# Side-chain replacements in a minibinder against an HxlR-type protein

The starting design was a 67-residue, three-helix minibinder modelled against a bacterial HTH hxlR-type domain-containing protein.

Target sequence: MTEEVALQIKELILHVQDTLYVIGGKWRLPIIIAIKHGNHRFKDIKDFVPKITNRVLSAELKALEANKLITRKVHDTSPILVEYRITEYALSVKEVANAMGDWGRNHRKKLKDKGD

Starting design: MTEEESLARYREWYQDQPGGLEPEVARFSIAYLERKLREPLPPERRRDIRYRIEVLRELLEEAEAAQ

Binder helix 1 lay across target Gly38, His40 and neighbouring strands, and the following loop reached target Ile86 to Leu91. Helix 2 covered target His37 and Phe48, while helix 3 faced target Asn39, Asp44 and Asp47. All structures and changes in binding were computed, not measured.

## 1. Val25Ser

Val25Ser, in binder helix 2, gave a predicted gain. Valine had rested against target His37, whereas serine only grazed target Lys36 and His37. A small polar side chain may suit this polar edge better. The mutant became the parent sequence.

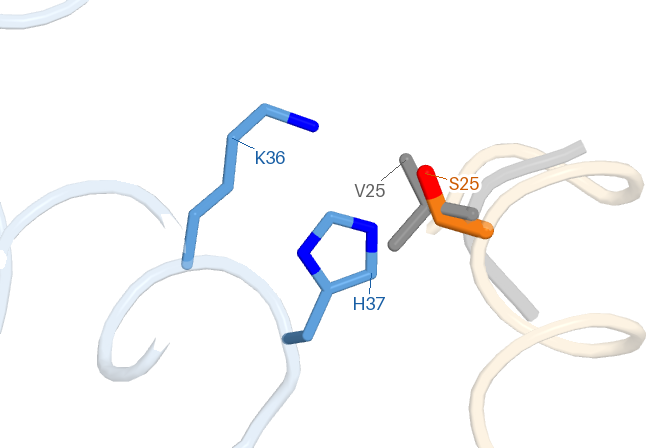
Val25Ser beside target Lys36 and His37, with the old side chain gray, the new one orange and target residues blue. Throughout, dashed lines are the polar contacts of just the one model drawn; some don't hold up in repeat predictions, and the text doesn't count them.

## 2. Tyr14Thr/Asp48Glu

Tyr14Thr/Asp48Glu was predicted to bind far more weakly. In the parent sequence, Tyr14 of helix 1 lay on target Gly38, and Asp48 of helix 3 formed a salt bridge with target Arg41, close to the like-charged target Asp44. The mutant could not be placed reliably, and neither replacement could be blamed individually.

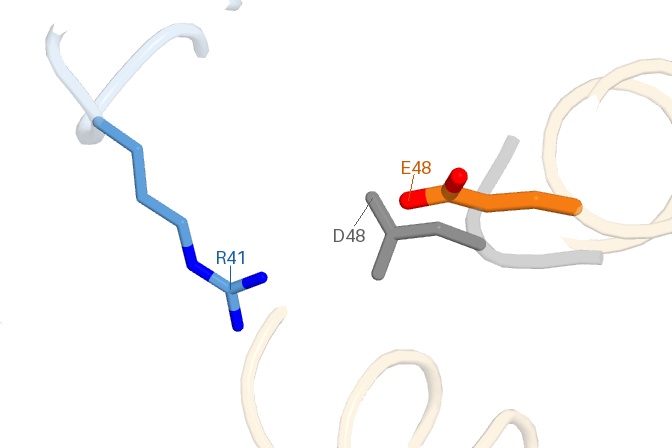
Asp48Glu beside target Arg41.

## 3. Pro18Ala

Predicted affinity decreased with the loop replacement Pro18Ala. Alanine kept proline's contacts with target Ile86, Thr87, Glu88 and Leu91, and binder Gln17 even gained packing, so the contacts did not explain the loss. Proline's ring may help hold the loop in shape.

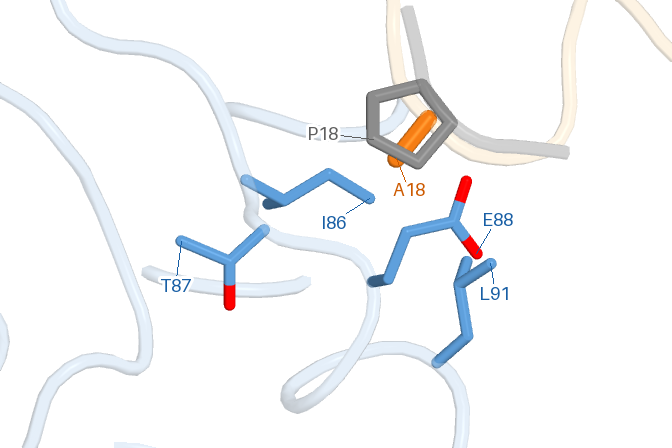
Pro18Ala with target Ile86, Thr87, Glu88 and Leu91.

## 4. Ser25Leu

Ser25Leu ranked lower than the parent sequence. Leucine restored the packing against target His37 that serine lacked. Both valine and leucine thus trailed serine, suggesting that hydrophobic bulk was unwelcome here.

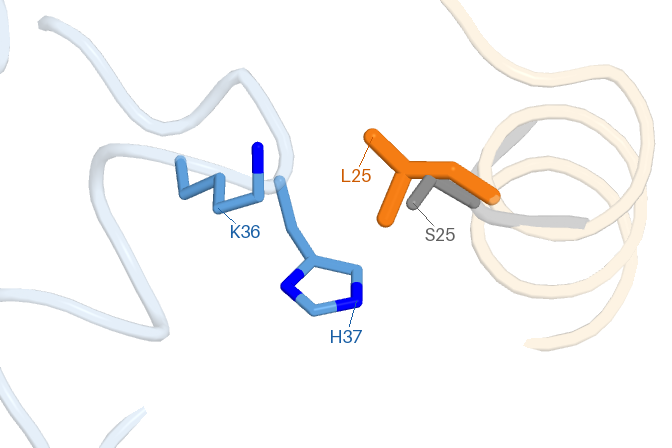
Ser25Leu next to target Lys36 and His37.

## 5. Trp13Gly

Trp13Gly, in helix 1, produced a large predicted gain and was carried forward. Tryptophan had covered target Gly38, His40 and Arg85; glycine scarcely reached the latter two. Binder Arg9, Tyr10 and Gln17 gained packing against target His75, Arg41 and Lys36, respectively. Target Arg41 lost both its unfavorable proximity to binder Arg9 and its salt bridge with binder Asp48. Although glycine usually destabilizes helices, removing the bulky indole may have let neighbouring residues settle against the target.

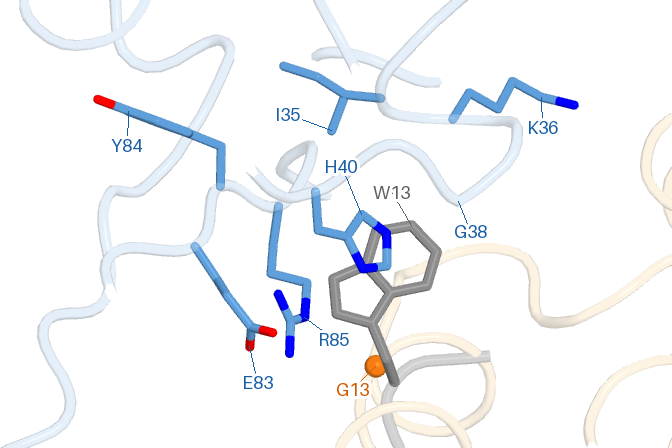
Trp13Gly among target residues including Gly38, His40 and Arg85.

## 6. Tyr32Trp/Lys36Arg

The helix 2 pair Tyr32Trp/Lys36Arg was predicted to be harmless, but brought no gain and was not kept. Tryptophan retained tyrosine's contact with target Phe48 and also reached target Asp47, while arginine preserved the binder lysine's salt bridge to that aspartate. Conserving an aromatic ring and a positive charge apparently sufficed.

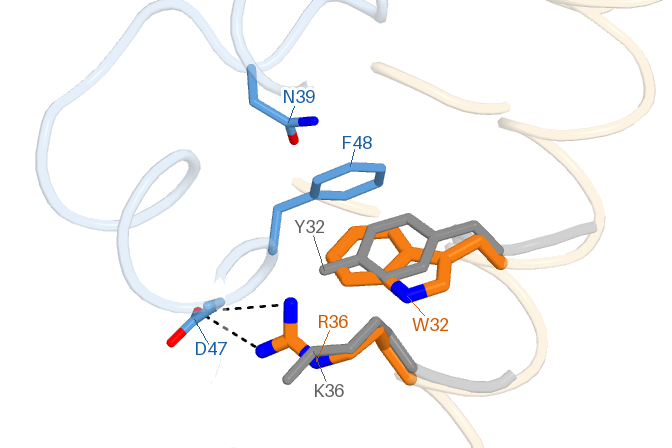
Tyr32Trp/Lys36Arg with target Asn39, Asp47 and Phe48.

## 7. Pro18Glu/Ser25Gly

Pro18Glu/Ser25Gly caused a large predicted loss, with no dependable binding mode. It removed the proline lying against target Ile86 to Leu91 and the serine hydroxyl, which by now hydrogen-bonded to target His37. Added flexibility, or a negative charge near target Glu88, could have contributed.

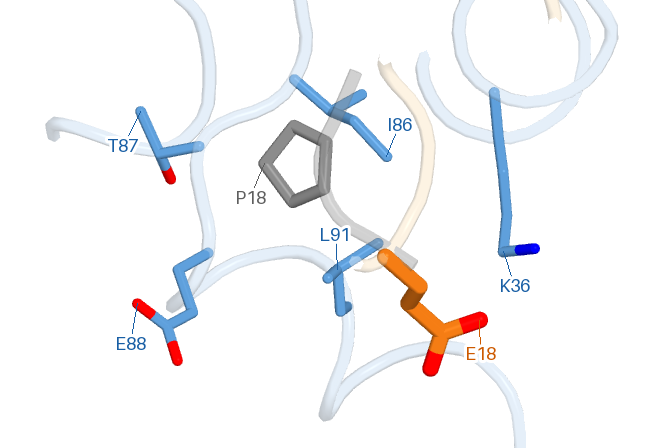
Pro18Glu near target Lys36, Ile86, Thr87, Glu88 and Leu91.

## 8. Phe28His/Lys36Asn

Phe28His/Lys36Asn ranked far lower, and its placement on the target was uncertain. Binder Phe28 had nestled against target His37 and Phe48, and binder Lys36 had paired with target Asp47. The more polar ring, the missing charge or both may have undermined helix 2's fit.

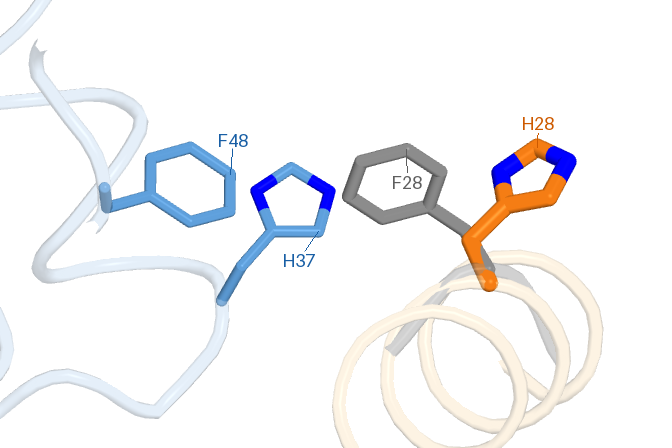
Phe28His beside target His37 and Phe48.

## 9. Tyr10Phe/Phe28Leu

Predicted affinity decreased sharply for Tyr10Phe/Phe28Leu. Binder residue 10 gave up its hydrogen bond and packing with target Arg41 and lay against target Gly38 instead. Binder Leu28 lost the contact with target Phe48 and only skimmed His37. Helix 2 also lost its hydrogen bond to target His37 and salt bridge to target Asp47. New contacts elsewhere suggested a shifted binder, but this mutant could not separate the two replacements.

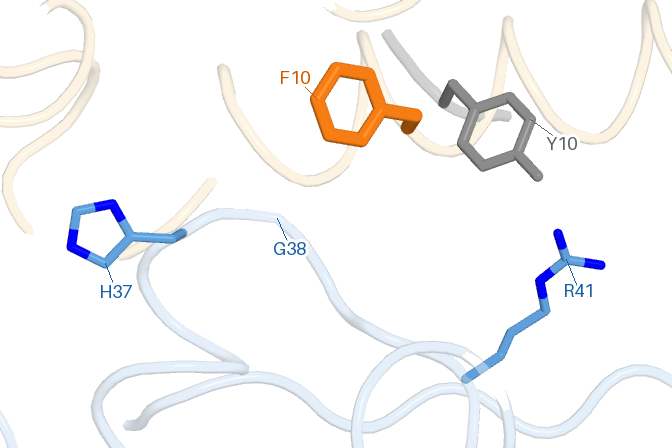
Tyr10Phe with target His37, Gly38 and Arg41.

## 10. Tyr14Ser/Arg45Trp

Tyr14Ser/Arg45Trp was predicted to be very harmful, and no credible complex emerged. Serine removed the ring covering target Gly38, and tryptophan could not reproduce the salt bridges from binder Arg45 to target Asp44 and Asp47. Either change might account for the result.

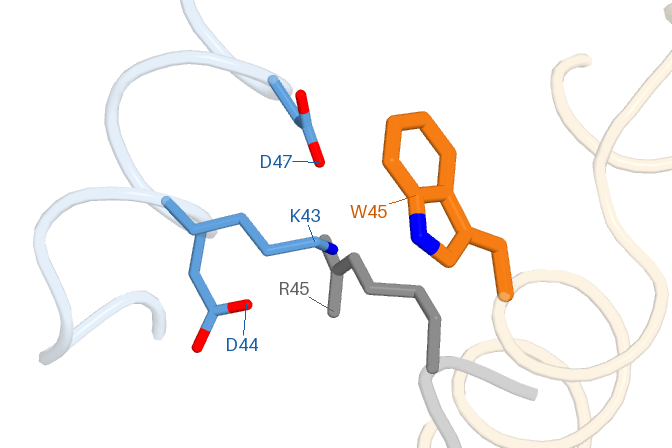
Arg45Trp near target Lys43, Asp44 and Asp47.

## 11. Arg9Ile/Asp16Gly

Arg9Ile/Asp16Gly, in helix 1, was predicted to bind more tightly and became the parent sequence. Isoleucine kept arginine's packing against target His75 and Leu81, though not its hydrogen bond to His75 or contact with Glu83. Binder residue 16 made no lasting contact in either form. Binder Met1 gained a backbone hydrogen bond with target Ser78 and binder Glu12 a salt bridge with target Arg85, while binder Glu22 lost its bridge to target Lys94. A nonpolar residue may suit this strand surface, although neither replacement was tested alone.

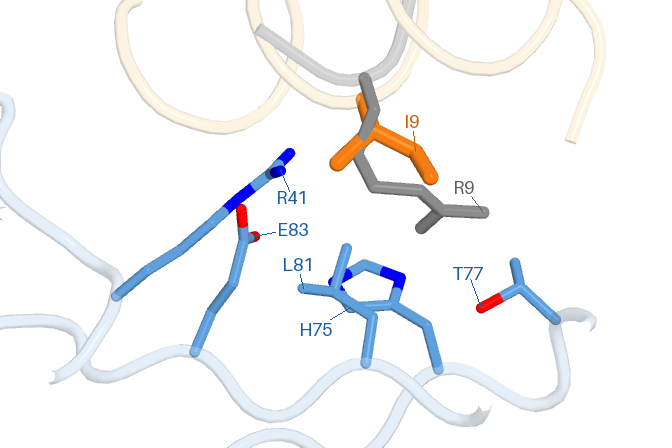
Arg9Ile with target Arg41, His75, Thr77, Leu81 and Glu83.

## 12. Tyr10Phe/Ile49Tyr

Tyr10Phe/Ile49Tyr left predicted affinity essentially unchanged and was not adopted. Binder Phe10 still leaned on target Arg41, without the hydrogen bond. In helix 3, where isoleucine had made no persistent contact, Tyr49 touched and hydrogen-bonded to target Asp44. Tolerance of Phe10 here pointed to Phe28Leu as the likelier problem in mutant 9, though the backgrounds differed.

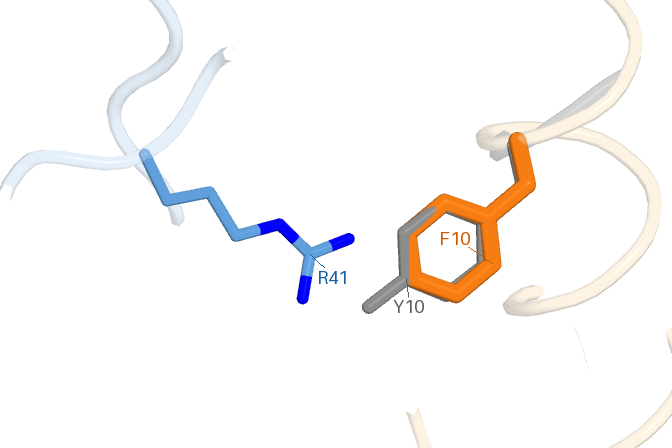
Tyr10Phe beside target Arg41.

## 13. Ile49Tyr

Ile49Tyr alone gave a predicted loss. The tyrosine now hydrogen-bonded to target Asp47, and binder Met1 lost its backbone bond to target Ser78. An added hydrogen bond was therefore no guarantee of improvement, and Phe10 may have offset the cost in mutant 12.

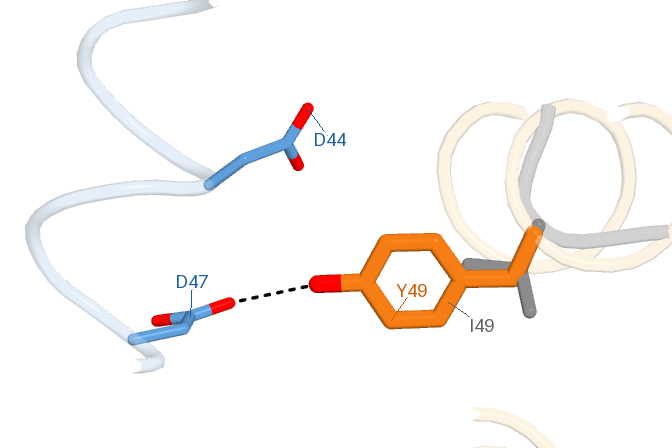
Ile49Tyr near target Asp44 and Asp47.

## 14. Arg52Phe

Arg52Phe, in helix 3, ranked far lower and left the binder without a well-defined position. Arginine had hydrogen-bonded to target Asn39 and the Gly38 backbone and formed a salt bridge with target Asp44. A phenyl ring can supply none of these interactions, which probably explained the loss.

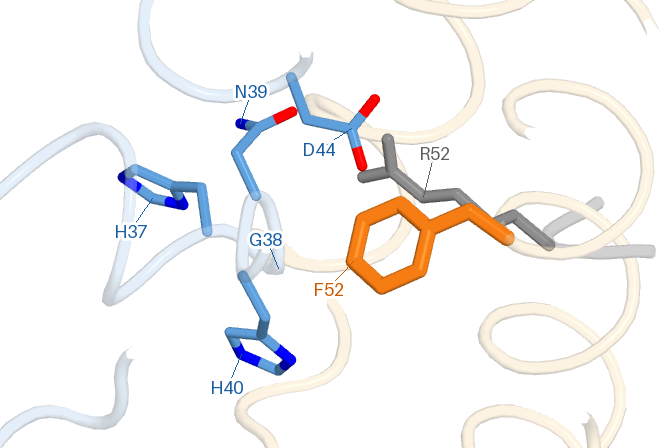
Arg52Phe among target His37, Gly38, Asn39, His40 and Asp44.

## 15. Arg52Lys

Arg52Lys was predicted to bind much more weakly. Lysine kept the interactions with target Gly38 and Asp44 but lost the hydrogen bond to Asn39. Binder Met1 and Ser25 also lost their hydrogen bonds to the target. Charge alone thus seemed insufficient; the site probably favored arginine's broad guanidinium group, which donates hydrogen bonds in several directions.

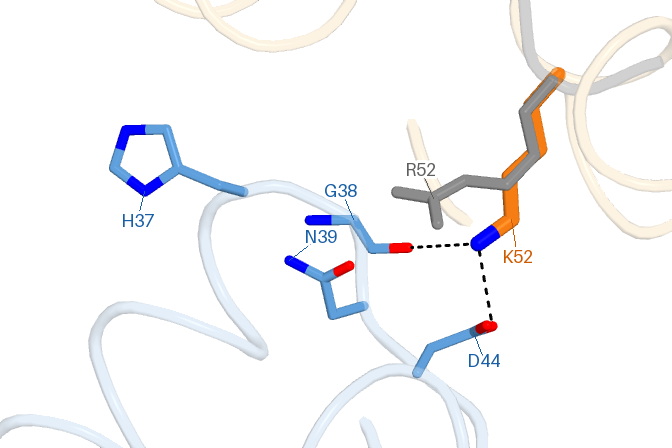
Arg52Lys with target His37, Gly38, Asn39 and Asp44.

## 16. Pro18Leu/Ser25Ala

Pro18Leu/Ser25Ala brought a large predicted loss. Leucine only brushed target Lys36 and Ile86, forfeiting proline's packing, and alanine could not hydrogen-bond to target His37. Binder Glu12 lost its salt bridge to target Arg85, and binder Gln17 its bond to the target Lys36 backbone. The loop may have been displaced, but each replacement's share remained unresolved.

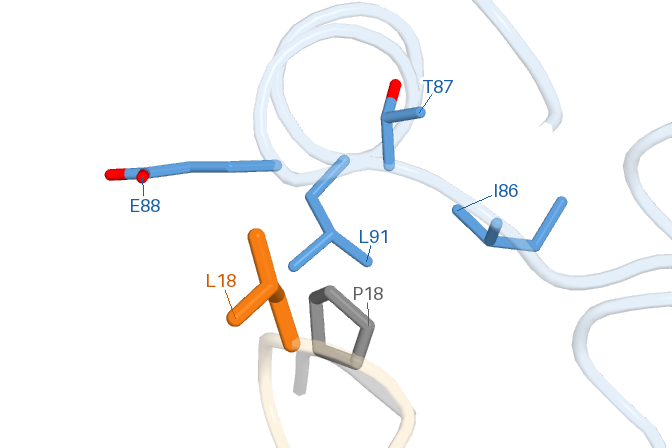
Pro18Leu beside target Ile86, Thr87, Glu88 and Leu91.

## Final design and target preferences

The best design was mutant 11, which carried Arg9Ile/Trp13Gly/Asp16Gly/Val25Ser. It had a confidently modelled interface and was predicted to bind far more tightly than the starting design.

Final sequence: MTEEESLAIYREGYQGQPGGLEPESARFSIAYLERKLREPLPPERRRDIRYRIEVLRELLEEAEAAQ

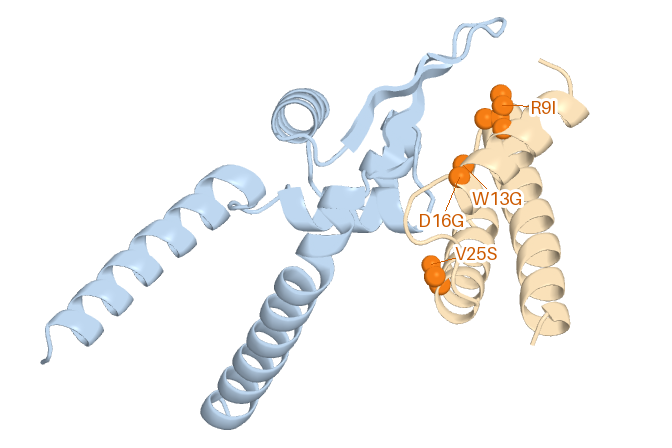
The final complex, with the target pale blue, the binder pale orange and side chains that differ from the start as orange spheres.

The predictions most clearly favored arginine at binder position 52, joining target Gly38, Asn39 and Asp44, and proline at 18, against target Ile86 to Leu91. They also preferred glycine to tryptophan at 13, and serine to valine or leucine at 25. In the final model, binder Gln17 tied the loop to target His40 and the backbone of target Ile35, Lys36 and Ile86.

Paired replacements gave less direct support for aromatic rings at binder positions 14, 28 and 32, over target Gly38, His37 and Phe48; for positive charges at binder 36 and 45, facing the acidic patch of target Asp44 and Asp47; and for binder Ile9 together with Gly16. The predictions disfavored bulk at binder positions 13 and 25, tyrosine at 49 on its own, and every tested replacement of binder Pro18 or Arg52, even one that kept the charge.